The target is the addiction module toxin RelE from Sphingomonas.

Target sequence: MRPVTWAPRAKADLARIDVFYAERDPDFADEIGRAAIAASRFLGEFPAAGPIVDRDARKWRIAETDFLLLYRITFTGVEILRVRHGREDWQRAEP

Starting minibinder sequence: MTEEEAEALLRAALERLTRGEEISAEETQEVTLAGLSVAIERVEANPGAPRAQRKLSELMMIRSQTRAGDLSNILEALAYIYVIVLD

Modelled complex:
């Protein structure tokens, strides 16, 4: 398995999502956290699974949620760049 | 089949698909259904776990699609099954 690292912005994204749901739907908040970690581990094993969305950036949906991991393949492994809601406009993703 | 055997079967298929190798529809169907059998059994063994019913519904949907020959989104389906089997 290749190392998986989380950029500071990705950690902040996940923390913000957790805070948002912890008051509103705590079971879902717990599931998002578990599912995000599980998805990142999966990408460490299968880095090419997500389609390329911009240059070397790739996306991968966190199962059972509408959230995506944005990530890239590095020489040593995988770096998680952001955690975004799948319907959020990403400036470089527009055709 | 054991969980270890299912994990190995699923891993091999995922490695091939992510390398861009072609896998026949028949082999893909066989691997997916074998993995589903183990994953469903695992979820059913822990019915009080969070989101157990939702997971079971998703696995049953994947099973139905696979039996019908609908292999769109197979990479995501195999990934989902694999993560459940590994858990």
């Amino acid at each position: 398995m290749r190392p998986v690292t989380w950029a500071p912005r990705a950690k902040a994204d996940l923390a913000r999502i957790d805070v948002f749901y912890a008051e509103r739907d705590p079971d879902f908040a717990d599931e998002i956290g578990r599912a995000a970690i599980a998805a990142s581990r999966f990408l460490g094993e299968f880095p090419a699974a997500g389609p390329i969305v911009d240059r070397d950036a790739r996306k991968w949906r966190i199962a059972e949620t509408d959230f995506l991991l944005l990530y890239r393949i590095t020489f040593t492994g995988v770096e998680i760049l952001r955690v975004r809601h799948g319907r959020e406009d990403w400036q470089r993703a527009e055709p | 089949m054991t969980e270890e055997e299912a994990e190995a079967l699923l891993r091999a298929a995922l490695e091939r698909l992510t390398r861009g190798e072609e896998i026949s529809a028949e082999e893909t169907q066989e691997v997916t259904l074998a993995g589903l059998s183990v994953a469903i059994e695992r979820v059913e063994a822990n019915p009080g776990a969070p989101r157990a019913q939702r997971k079971l519904s998703e696995l049953m949907m994947i099973r139905s699609q696979t039996r019908a020959g609908d292999l769109s989104n197979i990479l995501e389906a195999l990934a989902y099954i694999y993560v459940i089997v590994l858990d």

The structures and binding effects described here, however plausible, are computed predictions and have not been measured.

## Variant 1

R11L+L14Y+E76I+Y80K alters the starting design, which is the first template. On binder helix 1, Arg11 forms a salt bridge with target Glu45, and Leu14 rests against target Phe42 and Phe46. On helix 4, Glu76 pairs with target Arg61, and Tyr80 hydrogen-bonds to target Glu64.

The mutations leave the predicted hold on the target far looser, and the template stays. No reliable binding arrangement emerges, possibly because two salt bridges are removed at once.

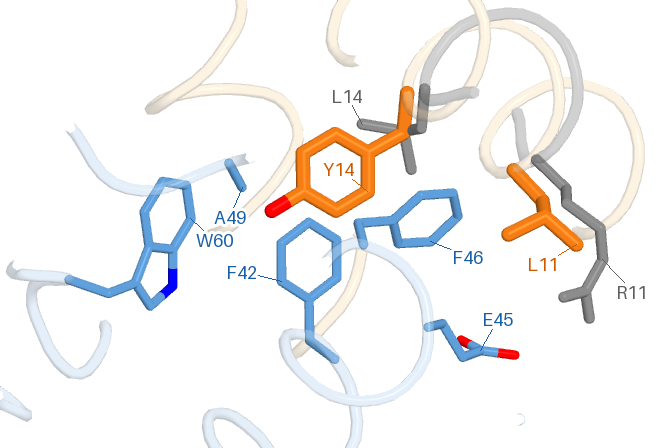
R11L and L14Y overlaid on the template's pose near target Phe42, Glu45 and Phe46, with old side chains gray, new ones orange and target residues blue. The close-ups each come from a single predicted structure, whose polar contacts are dashed; the description keeps to bonds found in a majority of the models.

## Variant 2

In E15M+R51V+A79I+L86K, binder Glu15 starts against target Phe46, Arg51 pairs with target Glu64, Ala79 meets target Phe42 and Trp60, and Leu86 grazes target Glu45.

Modelled with the target, this variant seems a much weaker binder and is dropped. Its placement is uncertain. Isoleucine may be too bulky beside the two rings, though any of the four mutations could contribute.

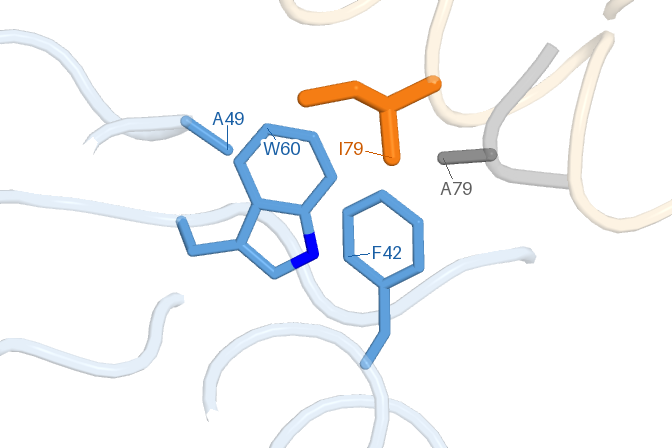
A79I with target Phe42, Ala49 and Trp60.

## Variant 3

R51N+K55M removes two positive charges from the binder. Arg51, in a loop, contacts target Glu31 and Glu64, while Lys55 on helix 3 lies against the same Glu64.

As a result, much predicted affinity is lost, and the template is kept. No dependable complex forms, which suggests that this acidic part of the target needs a basic partner.

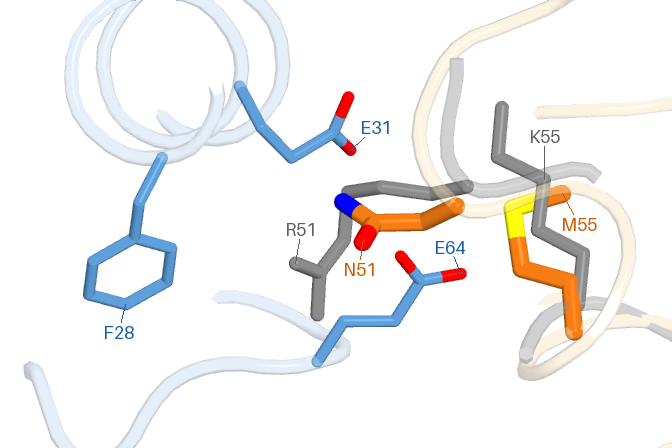
R51N and K55M overlaid on the template's pose, with target Phe28, Glu31 and Glu64.

## Variant 4

L14F+L75Y puts rings in place of two binder leucines. Leu14 touches target Phe42 and Phe46, and Leu75 on helix 4 touches target Ala49 and Trp60.

The pair leaves the computed hold far looser and is discarded. The binder finds no clear position, perhaps because rigid rings fit poorly in spaces shaped around leucine.

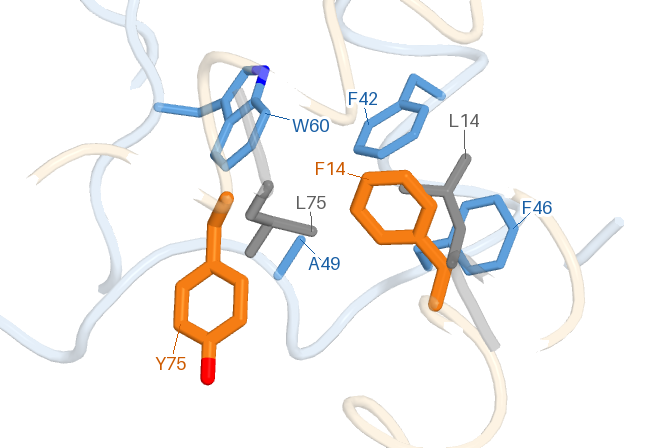
L75Y and L14F with target Phe42, Phe46, Ala49 and Trp60.

## Variant 5

L75W+A79L enlarges binder Leu75 and Ala79, which sit a helical turn apart and both contact target Trp60.

The modelled variant appears to bind much more weakly and is not kept. Its contacts cannot be assigned with confidence. Added bulk on this face plausibly pushes helix 4 away from the target.

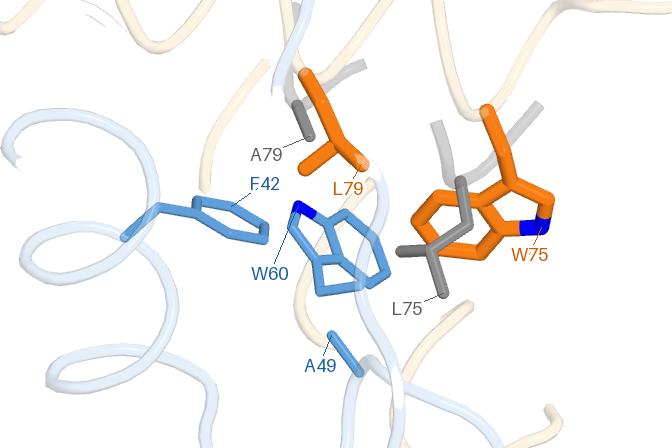
A79L and L75W with target Phe42, Ala49 and Trp60.

## Variant 6

E15M+L75W replaces binder Glu15, next to target Phe46, and binder Leu75, next to target Ala49 and Trp60.

With these mutations, predicted affinity is lost, so the template stands. Met15 keeps its neighbor, and Trp75 additionally reaches target Phe42 and Phe46. However, binder Arg11 loses target Phe46, and binder Thr18 loses target Ala48 and Ala49. The large indole may gain its contacts by displacing helix 1.

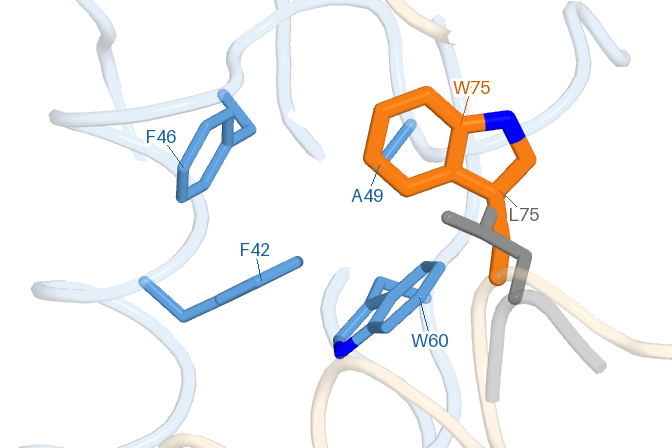
L75W with target Phe42, Phe46, Ala49 and Trp60.

## Variant 7

L75I+A79W reshapes binder Leu75, beside target Ala49 and Trp60, and enlarges binder Ala79, beside target Phe42 and Trp60.

This leaves the expected hold far looser, and the variant is set aside. No convincing complex is found. Tryptophan is the likelier cause, since it needs far more room than alanine, whereas isoleucine matches leucine in size.

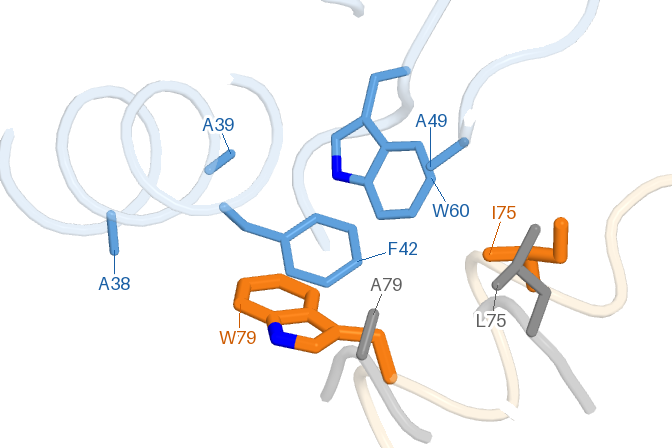
A79W and L75I with target Ala38, Ala39, Phe42, Ala49 and Trp60.

## Variant 8

R11H+L75A+Y80M+L86E changes four binder residues. Arg11 pairs with target Glu45, which Leu86 only brushes. Leu75 covers target Ala49 and Trp60, and Tyr80 lies along target Ala63 and Glu64.

In the model, this variant seems a far weaker binder, with no settled orientation, and is dropped. Alanine at 75 may leave a cavity, and glutamate at 86 may repel target Glu45.

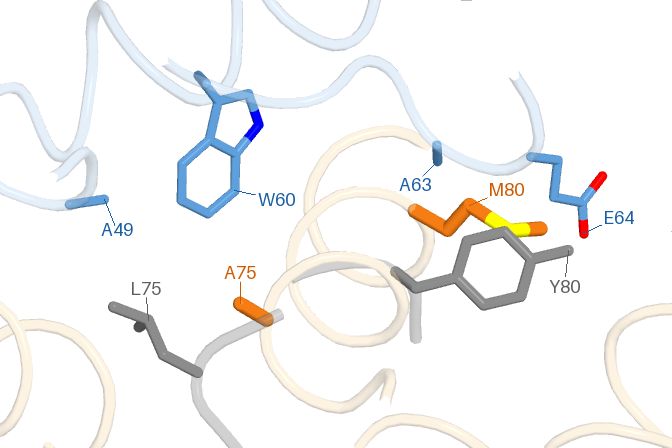
Y80M and L75A with target Ala49, Trp60, Ala63 and Glu64.

## Variant 9

E15W+L75F introduces aromatics at binder Glu15, which touches target Phe46, and binder Leu75, which touches target Ala49 and Trp60.

As a result, predicted affinity falls sharply, and the template remains. Both positions keep their partners, and Phe75 adds target Phe42, while binder Thr18 loses target Ala48. These modest contact changes do not explain so large a drop.

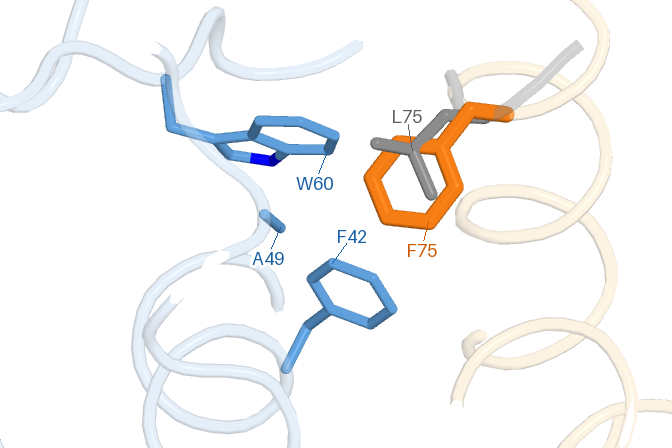
L75F with target Phe42, Ala49 and Trp60.

## Variant 10

E76S+V83A shortens two side chains on binder helix 4. Glu76 lies against target Trp60 and pairs with target Arg61, and Val83 touches target Phe42.

The mutations leave the predicted hold much looser and are not kept. Ser76 only skims target Trp60, and Ala83 makes no lasting contact. Both are probably too short to cover the target's rings.

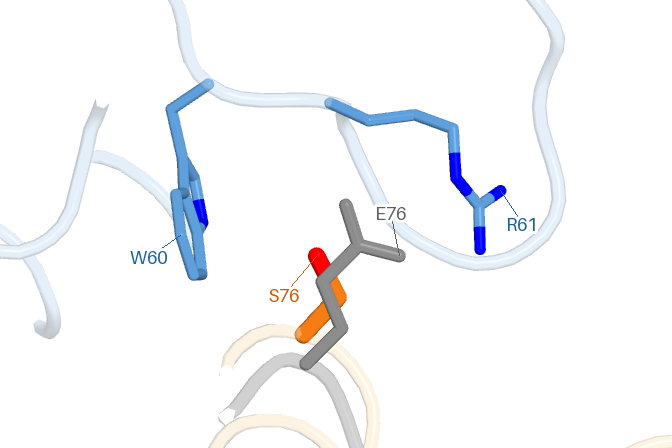
E76S with target Trp60 and Arg61.

## Variant 11

E58T+E76Q neutralizes two binder acids. Glu58 on helix 3 has no stable target contact, while Glu76 contacts target Trp60 and forms the salt bridge to target Arg61.

Modelled in the complex, this variant seems a stronger binder and becomes the template. Gln76 rests against both target residues without the salt bridge, and Thr58 grazes target Glu64. Binder Arg51 loses its salt bridge to that glutamate, and binder Lys55 its contact with it. The contacts alone do not explain the gain; less negative charge near the target's acidic patch may help.

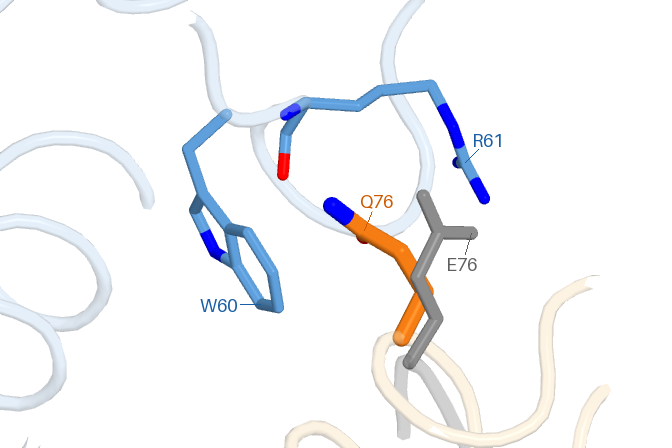
E76Q with target Trp60 and Arg61.

## Variant 12

R51H+Q76L replaces binder Arg51, now touching only target Glu31, and binder Gln76, which meets target Trp60 and Arg61.

Much computed affinity is lost as a result, and the template is unchanged. The binder cannot be placed reliably. Histidine, shorter and mostly neutral, may substitute poorly for arginine beside an acid, although leucine could share the blame.

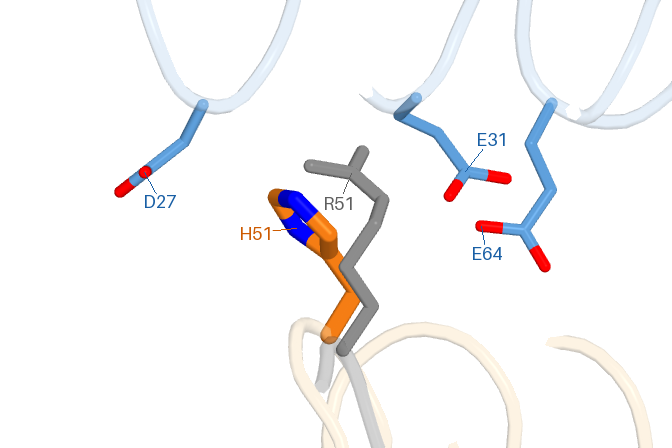
R51H overlaid on the template's pose, with target Asp27, Glu31 and Glu64.

## Variant 13

Q65R+Y80F changes binder Gln65 on helix 3, which has no regular target partner, and binder Tyr80, which contacts target Ala63 and hydrogen-bonds to target Glu64.

The pair leaves the predicted hold tighter and is carried forward. Phe80 still lies against both residues, so the hydroxyl appears dispensable. Arg65 makes no persistent contact here, but binder Lys55 gains a backbone hydrogen bond with target Glu64. Either the less polar ring or the added positive charge could be responsible.

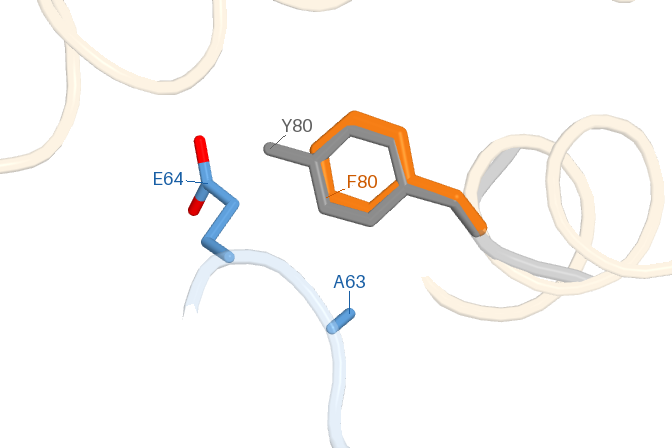
Y80F with target Ala63 and Glu64.

## Variant 14

L14H+E15M alters neighbors on binder helix 1. Both touch target Phe46, and Leu14 also touches target Phe42.

The modelled variant seems a much weaker binder and is discarded. It has no well-defined docking position, plausibly because polar histidine is a poor match for two phenylalanines.

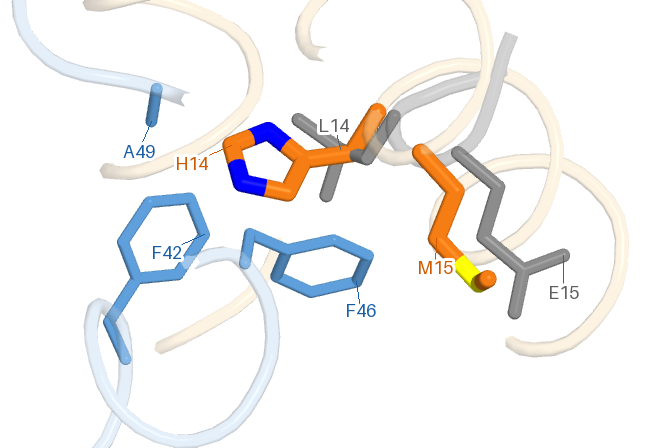
L14H and E15M overlaid on the template's pose, with target Phe42, Phe46 and Ala49.

## Variant 15

T58Q+Q76V replaces binder Thr58, which in the current template hydrogen-bonds to target Glu64, and binder Gln76, which spans target Trp60 and Arg61.

As a result, predicted affinity is lost, and the template stays. Gln58 only brushes target Glu64, Val76 retains only target Trp60, and the backbone hydrogen bond involving binder Lys55 disappears. Length may matter at both sites, with glutamine too long at 58 and valine too short at 76.

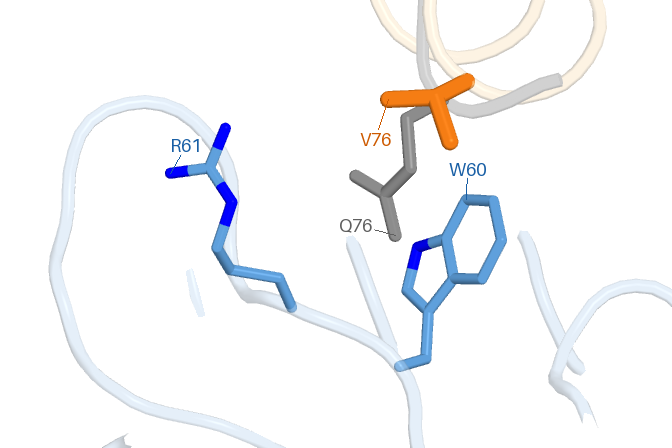
Q76V with target Trp60 and Arg61.

## Variant 16

R42K+M61S+L75I+V83I spans three binder helices. Arg42 on helix 2 and Met61 on helix 3 make no sustained target contact. Leu75 touches target Ala49 and Trp60, and Val83 touches target Phe42.

The set leaves the computed hold tighter, and all four mutations enter the template. Ile75 keeps the same partners, and Ile83 adds target Ala38, while Lys42 and Ser61 remain unengaged. A closer hydrophobic fit is a plausible reason, but no single mutation can be credited.

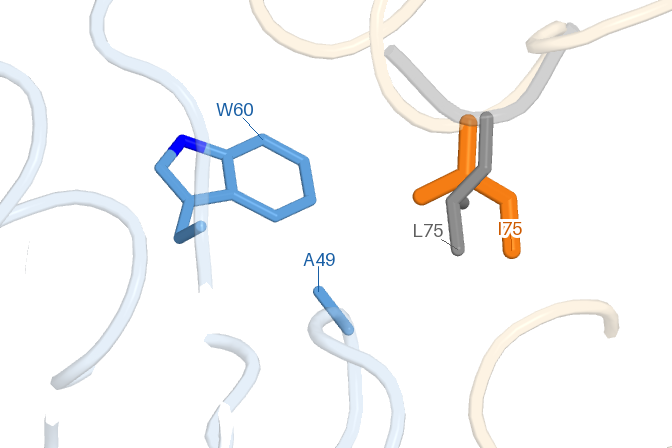
L75I with target Ala49 and Trp60.

## Variant 17

R54Y+K55N removes two charges from binder helix 3. Arg54 lies against target Glu64, which Lys55 now only grazes.

Modelled with the target, the variant seems a weaker binder and is not adopted. Tyr54 and Asn55 both make only marginal contact with that glutamate. Losing positive charge beside it probably reduces attraction.

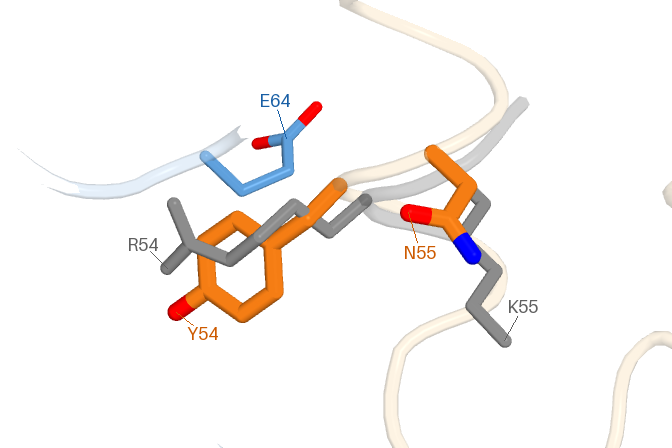
R54Y and K55N with target Glu64.

## Variant 18

In R51S+A77S+A79V+F80L, binder Arg51 starts beside target Glu31, Ala79 beside target Phe42 and Trp60, and Phe80 beside target Ala63 and Glu64. Binder Ala77 has no consistent target contact.

With these mutations, expected affinity drops steeply, and the template is retained. No trustworthy arrangement emerges. Losing the arginine and crowding position 79 are both plausible causes, consistent with earlier variants.

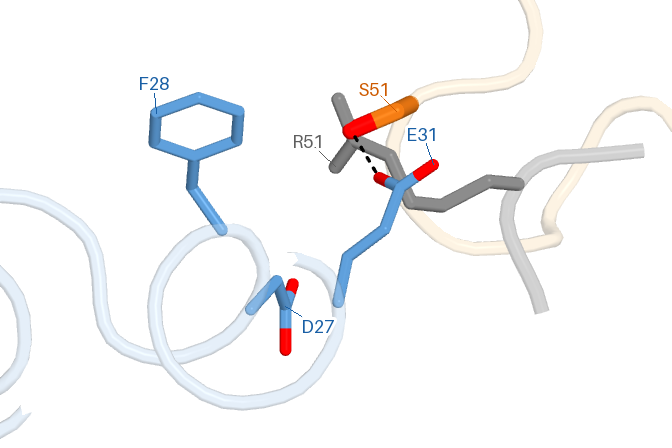
R51S with target Asp27, Phe28 and Glu31.

## Variant 19

L14Y+R54V replaces binder Leu14, against target Phe42 and Phe46, and binder Arg54, against target Glu64.

The pair leaves the predicted hold far looser and is dropped. The complex is poorly defined. Tyrosine may crowd the phenylalanines, while valine removes a charge from beside the acid.

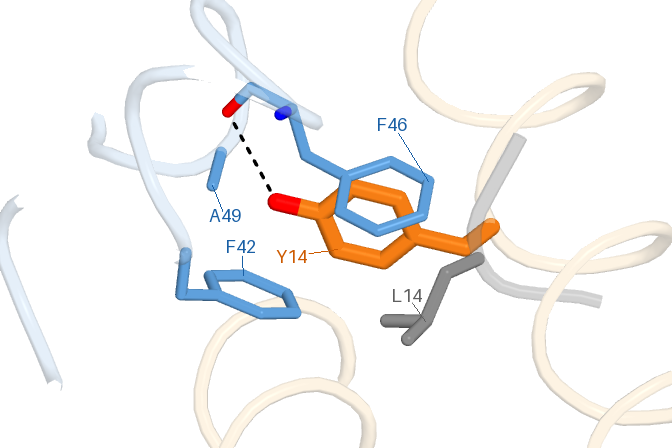
L14Y with target Phe42, Phe46 and Ala49.

## Final design

Variant 16 is the best design overall. It carries R42K+E58T+M61S+Q65R+L75I+E76Q+Y80F+V83I and is predicted to bind far better than the start, with a confidently modelled interface.

Final sequence: MTEEEAEALLRAALERLTRGEEISAEETQEVTLAGLSVAIEKVEANPGAPRAQRKLSTLMSIRSRTRAGDLSNIIQALAFIYIIVLD

In this model, binder Ile62 also touches target Pro95, and binder Arg65 hydrogen-bonds to the backbone of target Glu94.

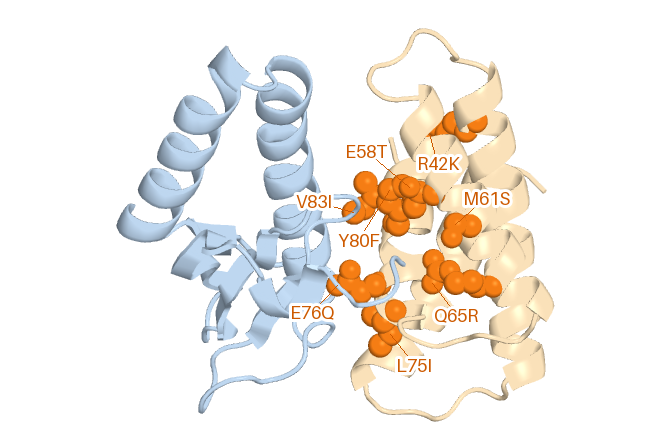
The whole final complex, with the target pale blue, the binder pale orange and side chains that differ from the start as orange spheres.

## What the target wants

The predictions favor compact aliphatic side chains against target Phe42, Phe46 and Trp60: leucine at binder position 14, alanine at 79, and isoleucine at 75 and 83. Around them, binder Arg11 and Tyr82 engage target Glu45 and Phe46, and binder Thr18 covers target Ala48 and Ala49.

Near target Glu31 and Glu64, the favored binder has arginines at 51 and 54, a short hydrogen-bonding threonine at 58, and phenylalanine at 80. Beside target Trp60 and Arg61, it has a long, neutral, polar glutamine at 76.

The predictions argue against enlarging binder Ala79, putting rings at 14 or 75, shortening 75, 76 or 83, and removing the arginines that face the acidic patch. Extra contacts from a bulky residue can come at the cost of contacts elsewhere. Every variant combines mutations, so these preferences for individual positions remain inferences.